Swap by swap: a helical minibinder against a dehydrogenase-like domain

The target is the 3-hydroxyisobutyrate dehydrogenase-like NAD-binding domain-containing protein from Corethron hystrix.

Target sequence: MCHQLLAGVHICAAAETLSLAAKAGVDPDQMYKVVSGAAGDSWMFQDRGKRMIETADPSTMMKLNDHVKDLANINQEAIELMCHTPLTSAALQQFVAAEALGLGTSDDSTVVKAYERISGVPVCNRDHELKDEKKNEWGGQSTTHLL

Starting binder sequence: SVKEAFEKLDGASKEEQLAFSLEMMDYFYENIDEAKQYLIKNRGYSEERADKFMKSMDAIDEVLQDFKKNGASKEAVRLMYLTLKFQMSFILGQ

Predicted starting complex, target first:
């Protein structure tokens, strides 16, 4: 249970920090490299953060809805122990949002799509060259059409 | 001190933050052996962990060089300025 708490929280933290970088206009591929050697790193950040930046359509390695079930169970057991676990509850809501988008049987890294749906900016940058024309996909999307 | 300079620049323009960040990367590379030894001796880093820190700094420099060449938003510069400030805190001893 404690391991699954950390796994779920770290996957959501990876999605959130890469989404923040993308929204600020920093290439998520580059931010991934920055974090991977820094104190904020984790095994789950490297493993699932890599999947988030490499492809918008990852093969399923671990189903997203397994995290929904596991984090809900952790919340139930924490209540019985009178042990508060607010980060578990926050992470659960991100996986629930992704499940509501239809991603329950997709890879758990697709939780990043719940972030992208709200931020309006993709995390995946497939390339160094040719994705959607290089320009609209990350960093610069926010207000261009409002002006 | 470098720490004091960072504190004064937290509210500065993106041009000032970018220029200072580039200057700090030059300082870091000019003193890279001292920085690595500080991590090992004073922070208890293994050689491997110190090398990962150096790769993180290389990635920061790569972003900053791209900003210098191609421009960047105020928000992107500020994010990288604060990232560098945090990383430098591990090697400045203050």
């Amino acid at each position: 249970m404690c391991h699954q708490l950390l796994a779920g929280v770290h996957i959501c933290a990876a999605a959130e920090t890469l989404s923040l970088a993308a929204k600020a206009g920093v290439d998520p591929d580059q931010m991934y490299k920055v974090v991977s050697g820094a104190a904020g790193d984790s095994w789950m950040f490297q493993d699932r953060g890599k999947r988030m930046i490499e492809t918008a359509d990852p093969s399923t390695m671990m189903k997203l809805n397994d995290h929904v079930k596991d984090l809900a169970n952790i919340n139930q057991e924490a209540i019985e122990l009178m042990c508060h676990t607010p980060l578990t509850s926050a992470a659960l809501q991100q996986f629930v949002a992704a499940e509501a988008l239809g991603l329950g049987t997709s890879d758990d890294s697709t939780v990043v799509k719940a972030y992208e749906r709200i931020s309006g900016v993709p995390v995946c940058n497939r390339d160094h060259e040719l994705k959607d024309e290089k320009k609209n996909e990350w960093g610069g999307q926010s207000t261009t059409h409002l002006l | 001190s470098v720490k004091e300079a960072f504190e004064k620049l937290d509210g500065a323009s993106k041009e000032e933050q970018l220029a200072f960040s580039l200057e700090m990367m030059d300082y870091f590379y000019e003193n890279i052996d001292e920085a690595k030894q500080y991590l090992i001796k004073n922070r208890g880093y293994s050689e491997e962990r110190a090398d990962k820190f150096m790769k993180s700094m290389d990635a920061i420099d790569e972003v900053l060089q791209d900003f210098k060449k191609n421009g960047a938003s105020k928000e992107a510069v500020r994010l990288m300025y604060l990232t560098l400030k945090f990383q430098m805190s591990f090697i400045l001893g203050q």

Structures and outcomes alike come from a prediction model, not from measurement, and real binding may differ.

The first mutant carries one swap, Q87W, in the binder's helix 4. In the starting design, the first parent, Q87 makes only light contact with the target's A38. Relative to the parent, Q87W is predicted to bind much worse. The model no longer settles on a trustworthy placement for the binder, so W87 has no contacts to describe. A likely reason is size: a bulky indole replaces a slimmer side chain beside a small alanine. The parent stays.

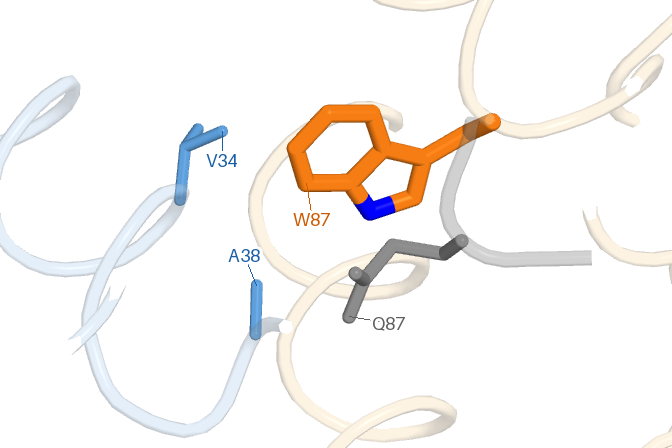
Q87W in the binder, old side chain gray and new one orange, with the target's V34 and A38 in blue. These views use one predicted model apiece and draw its polar contacts as dashes; the discussion ignores those that don't recur across predictions.

Next comes M80W, also in helix 4. M80 sits against the target's V26, one nonpolar side chain on another. For binding to the target, M80W is predicted to be very harmful, and again no reliable placement emerges. Tryptophan is nonpolar too, so lost greasiness is a poor explanation; its rigid bulk is a better guess. The parent is unchanged.

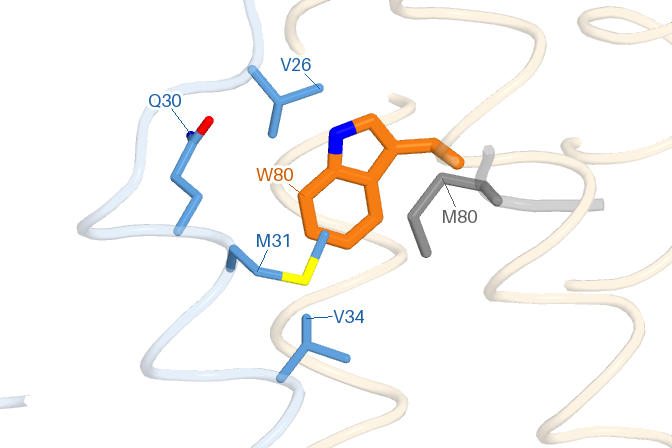
M80W in the binder, with the target's V26, Q30, M31 and V34.

The third mutant combines E62A, F67M and A76L. In the parent, E62 lightly touches the target's Q30 and K33, and F67 brushes V26. A76 does more: its backbone hydrogen-bonds with the backbone of the target's A24, and its small side chain rests on G25. E62A, F67M and A76L in the binder: together, expected to weaken binding to the target severely. The interface can't be read with confidence. Extra bulk at 76 and a lost negative charge near K33 could both contribute, but the trio can't separate them. The parent is kept.

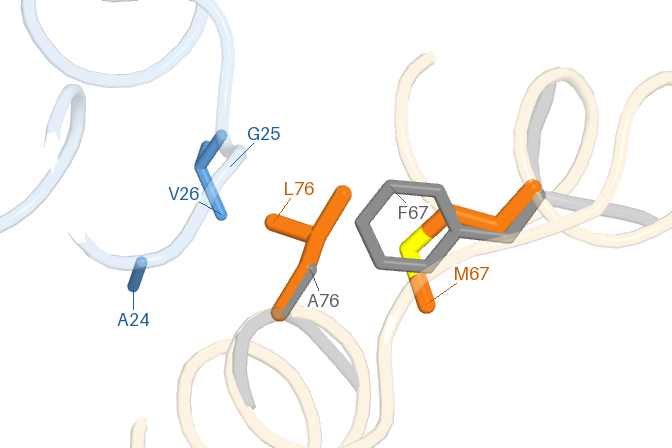
A76L and F67M in the binder, laid onto the earlier design's pose, with the target's A24, G25 and V26.

A76I changes that helix 4 position alone. The parent still has A76 bonded through its backbone to the target's A24 and resting on G25. In the A76I mutant, recognition of the target is predicted to be far poorer than in the parent. No dependable pose remains, but this time a single swap accounts for the drop. Isoleucine is probably too large for a spot where alanine meets glycine. The parent holds its place.

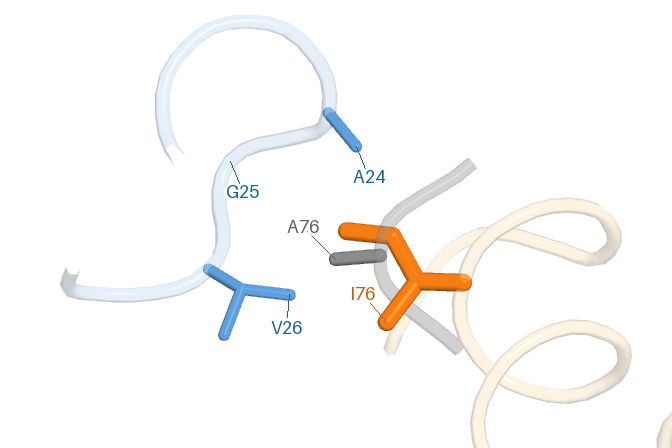
A76I in the binder, with the target's A24, G25 and V26.

The next mutant pairs S56L with E62R, both in helix 3. S56 uses its side chain to hydrogen-bond to the backbone of the target's V34 and also sits on G37, while E62 lightly touches Q30 and K33. When you put S56L and E62R into the binder, predicted affinity for the target falls sharply, with no confident interface left. Leucine can't make the serine's hydrogen bond, and arginine brings a positive charge towards the target's K33. Either could hurt; the pair doesn't say which does. The parent remains.

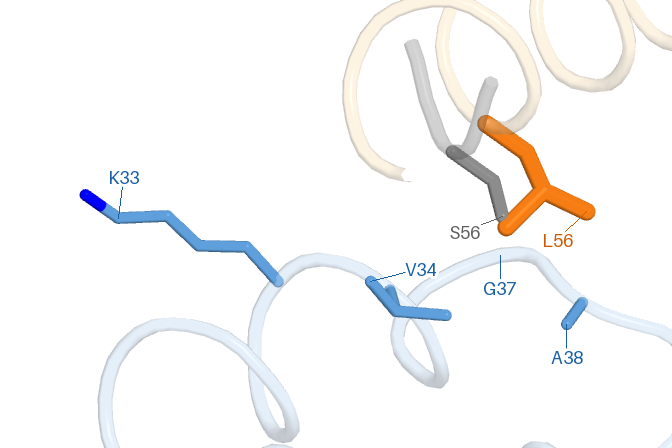
S56L in the binder, with the target's K33, V34, G37 and A38.

Then come F53L, L79I and M80F. F53, in helix 3, grazes the target's G37. In helix 4, L79 nestles against V26 and M31, and M80 against V26. If F53L, L79I and M80F are introduced into the binder, binding to the target is expected to weaken greatly. The model finds no pose it trusts. All three replacements are nonpolar, so the problem may be shape rather than polarity, though no single swap can be blamed. The parent carries on.

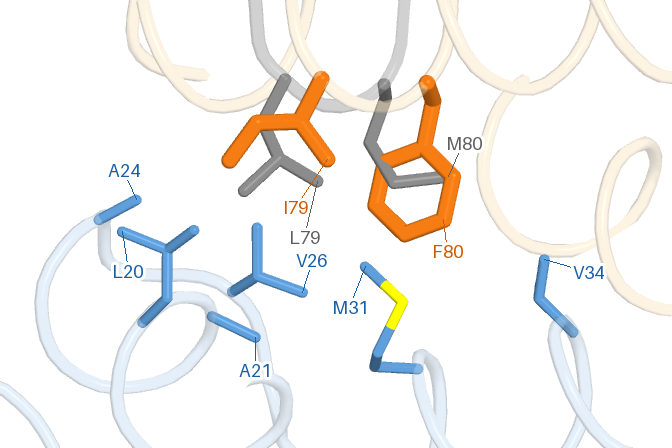
M80F and L79I in the binder, with the target's L20, A21, A24, V26, M31 and V34.

Another triple follows: V63Y, L79E and F86Y. V63 in helix 3 lies on the target's Q30; L79 in helix 4 contacts V26 and M31; F86, further along helix 4, lightly touches A39. Relative to the parent, the V63Y, L79E and F86Y mutant is predicted to bind much worse, and its contacts can't be assigned. L79E is the most suspicious member, since it sets a negative charge where leucine met two nonpolar side chains. That is still an inference from a bundle. The parent stays in use.

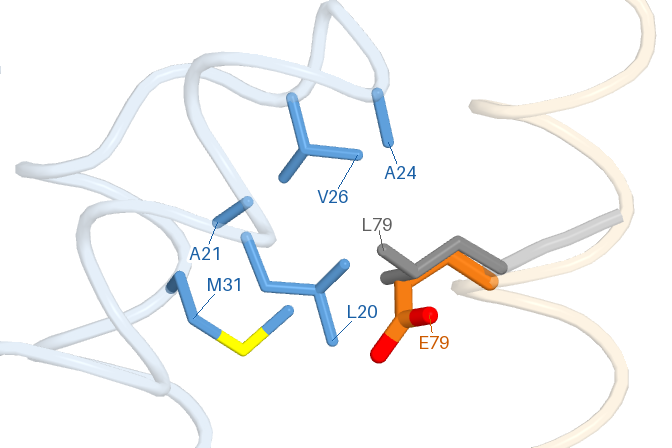
L79E in the binder, with the target's L20, A21, A24, V26 and M31.

A59K and T83K add two lysines. A59 in helix 3 rests against the target's K33 and V34, and T83 in helix 4 lightly touches M31 and V34. For binding to the target, A59K with T83K is predicted to be strongly harmful, leaving no trustworthy placement. Lysine at 59 would bring like charge towards K33, and lysine at 83 would put charge near nonpolar side chains. Their separate shares are unknown. The parent is retained.

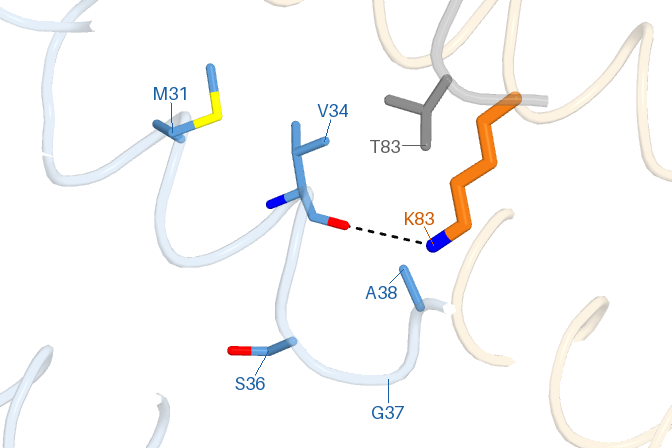
T83K in the binder, with the target's M31, V34, S36, G37 and A38.

The next mutant carries K52A, F53A and R78L. K52 and F53, neighbors in helix 3, each lightly touch the target's G37, while R78 in helix 4 has no steady contact with the target. K52A, F53A and R78L in the binder: together, predicted to strengthen binding to the target plainly. A52 and A53 still make light contact with G37, and A52 also reaches S36. Elsewhere, S56 gains contact with A38, and Q87 now sits on A38 and hydrogen-bonds through its side chain to the backbone of A39. Trimming two large side chains may let the helices sit closer, but R78L came along too. This mutant becomes the parent.

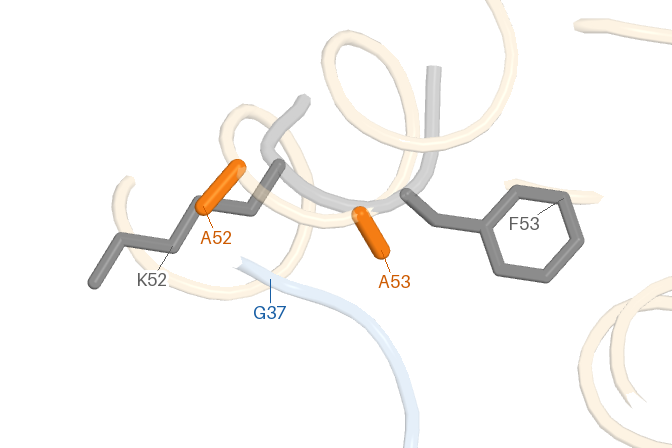
K52A and F53A in the binder, with the target's G37.

A59S and L79M come next. In the new parent, A59 rests on the target's K33 and V34, and L79 on V26. In the A59S and L79M mutant, recognition of the target is predicted to be poorer than in the parent. Yet S59 keeps both its contacts, and M79 reaches more of the target: L20, A21, A24, V26 and M31. The contacts don't explain the drop. They do show that more touching need not mean better predicted binding. The parent is unchanged.

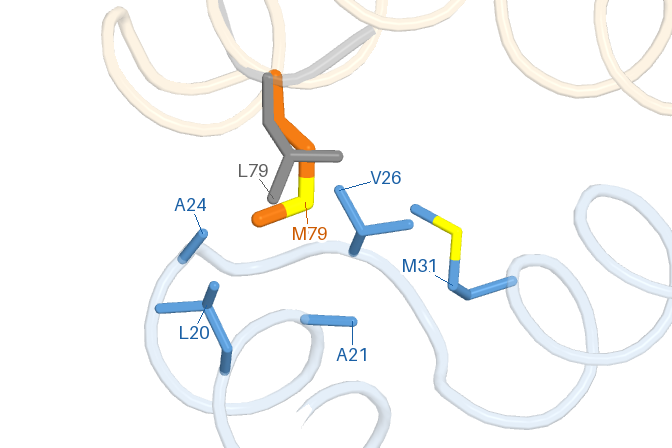
L79M in the binder, with the target's L20, A21, A24, V26 and M31.

M80L, Q87L and F90M all fall in helix 4. M80 contacts the target's V26, Q87 sits on A38 and hydrogen-bonds to the backbone of A39, and F90 lies against A39. When you put M80L, Q87L and F90M into the binder, predicted affinity for the target falls sharply. L80 keeps V26 and L87 keeps A38, but the bond to A39 is gone, M90 only grazes A39, and S56 loses G37. L79 gains A21 and M31, without rescuing the result. The missing hydrogen bond is one plausible cause, since leucine can't replace it. The parent stays.

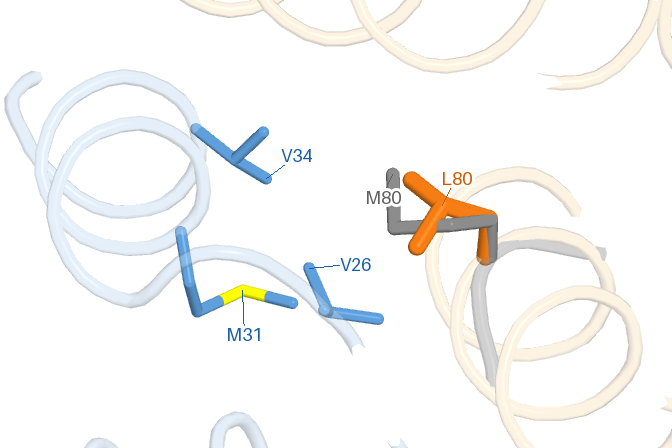
M80L in the binder, with the target's V26, M31 and V34.

Helix 3 takes the next two swaps, A53L and V63I. A53 lightly touches the target's G37, and V63 rests on Q30. If A53L and V63I are introduced into the binder, binding to the target is expected to weaken greatly. L53 now contacts A38 and I63 keeps Q30, but the whole binder shifts: S56 loses G37 and A38, and L79 loses V26. Both new side chains are larger, so crowding is a fair guess, with the two effects unseparated. The parent is kept.

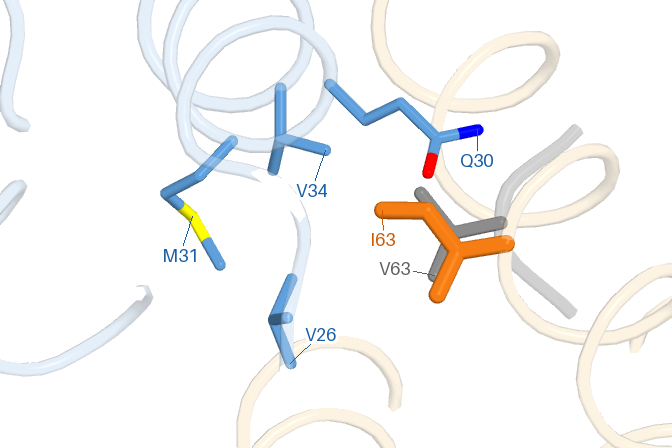
V63I in the binder, with the target's V26, Q30, M31 and V34.

S73Q and E75M alter the loop before helix 4 and the start of that helix. S73 hydrogen-bonds through its side chain to the backbone of the target's A24, and E75 rests on the same residue. Relative to the parent, the S73Q and E75M mutant is predicted to bind better. Q73 keeps the hydrogen bond and adds contact with A24, M75 still covers A24, and L79 gains A21 and M31. A neutral, nonpolar methionine plausibly suits an alanine better than a charged glutamate does, though S73Q may share the credit. This mutant is the new parent.

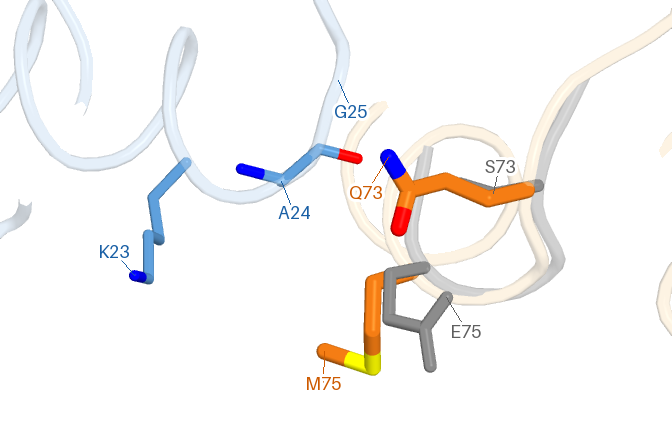
S73Q and E75M in the binder, with the target's K23, A24 and G25.

T83I is a single swap in helix 4. T83 makes only light contact with the target's V34. For binding to the target, T83I is predicted to be beneficial. I83 settles firmly against M31 and V34, while S56 loses its contact with A38. With nothing else changed, the predicted gain belongs to this swap, and the likely reason is simple: a larger, fully nonpolar side chain meets two nonpolar ones. The T83I mutant becomes the parent.

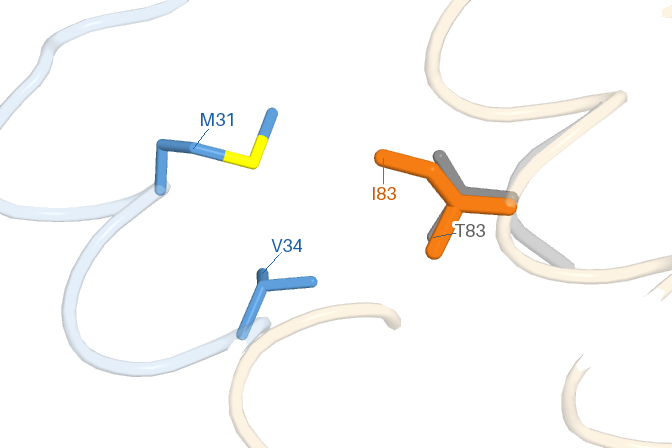
T83I in the binder, with the target's M31 and V34.

The next mutant brings together A52H, D66S and F86I. A52 lightly touches the target's S36 and G37, D66 in helix 3 hydrogen-bonds to Q30, and F86 lies on A39. A52H, D66S and F86I in the binder: together, expected to weaken binding to the target severely. H52 makes firmer contact with S36 and G37, but S66 and I86 have no steady contact at all. Losing the D66 bond and the aromatic surface of F86 may outweigh what histidine adds. The parent remains.

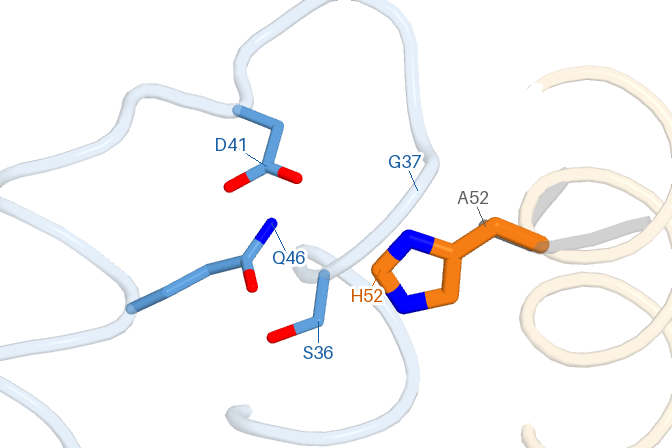
A52H in the binder, with the target's S36, G37, D41 and Q46.

A52K and Q73S return two positions to their starting residues. A52 makes light contact with the target's S36 and G37, and Q73 now lightly touches K23, A24 and G25. In the A52K and Q73S mutant, recognition of the target is predicted to be poorer than in the parent. K52 touches the same residues as before, and S73 hydrogen-bonds to the backbone of A24. S56 regains A38, but D66 loses its bond to Q30 and I83 loses V34. Those losses fit the drop, though which swap causes them is unclear. The parent holds.

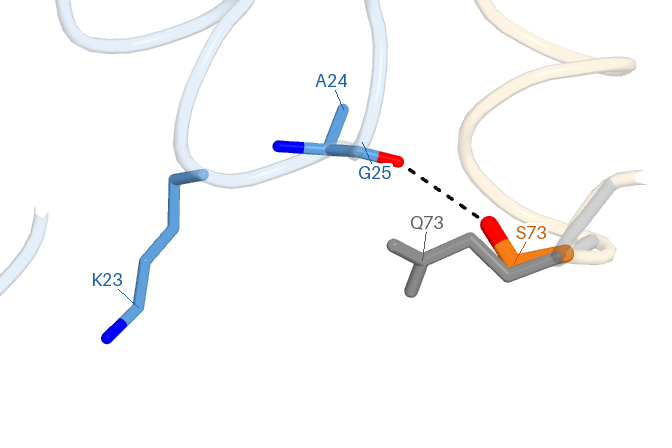
Q73S in the binder, with the target's K23, A24 and G25.

A76V returns to position 76, again as a single swap. A76 pairs backbone to backbone with the target's A24 and sits on G25. When you put A76V into the binder, predicted affinity for the target falls sharply. V76 touches A24, G25 and V26, but the backbone hydrogen bond disappears. D66 also loses Q30, L79 loses A21 and M80 loses V26. Even this modest increase in size seems to be too much here. The parent stays.

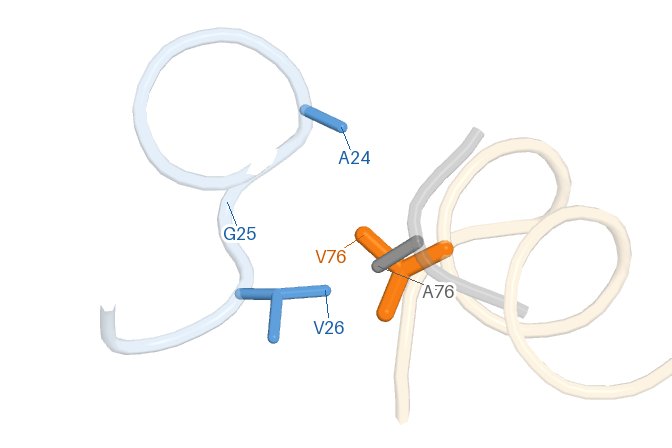
A76V in the binder, with the target's A24, G25 and V26.

That was the last trial, so the overall best is the T83I mutant, which also carries K52A, F53A, S73Q, E75M and R78L. Its predicted binding is far better than the starting design's, with a confidently modelled interface.

Final binder sequence: SVKEAFEKLDGASKEEQLAFSLEMMDYFYENIDEAKQYLIKNRGYSEERADAAMKSMDAIDEVLQDFKKNGAQKMAVLLMYLILKFQMSFILGQ

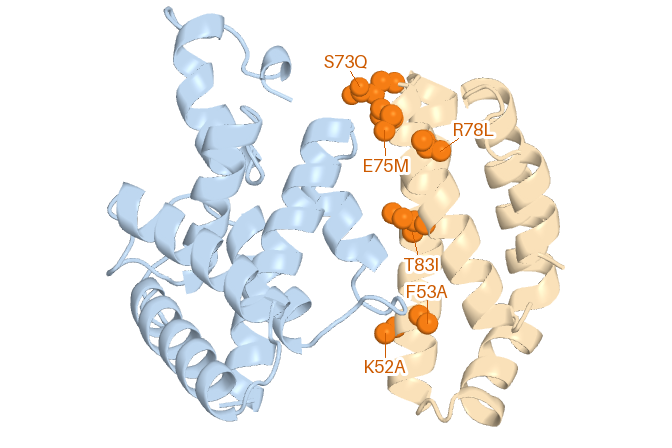
The whole final complex, target pale blue and binder pale orange, with the side chains that differ from the start as orange spheres.

What does this target want from a binder? The predictions favor two helices with small residues at the tight spots and nonpolar ones in between. The clearest lesson is at 76: keep alanine, whose backbone bonds to the target's A24, because isoleucine and valine are each predicted to fail alone. Position 83 wants a nonpolar side chain such as isoleucine against M31 and V34. At 80, keep methionine against V26; in the predictions tryptophan fails alone, and phenylalanine and leucine fail in company.

Other lessons carry more doubt, because swaps came together. Leucine at 79 looks best among the residues tried, and alanine at 52 and 53 sits in every improved design. Q73 and M75 arrived as a helpful pair over A24. Keep the polar side chains of S56, D66 and Q87, which hydrogen-bond to the target, and the aromatic rings of F86 and F90 near A39. Tryptophan at 87 is predicted to fail on its own. Adding positive charge near the target's K33 looks unwise, and contacts alone aren't proof: several mutants gain some and are still predicted to bind worse.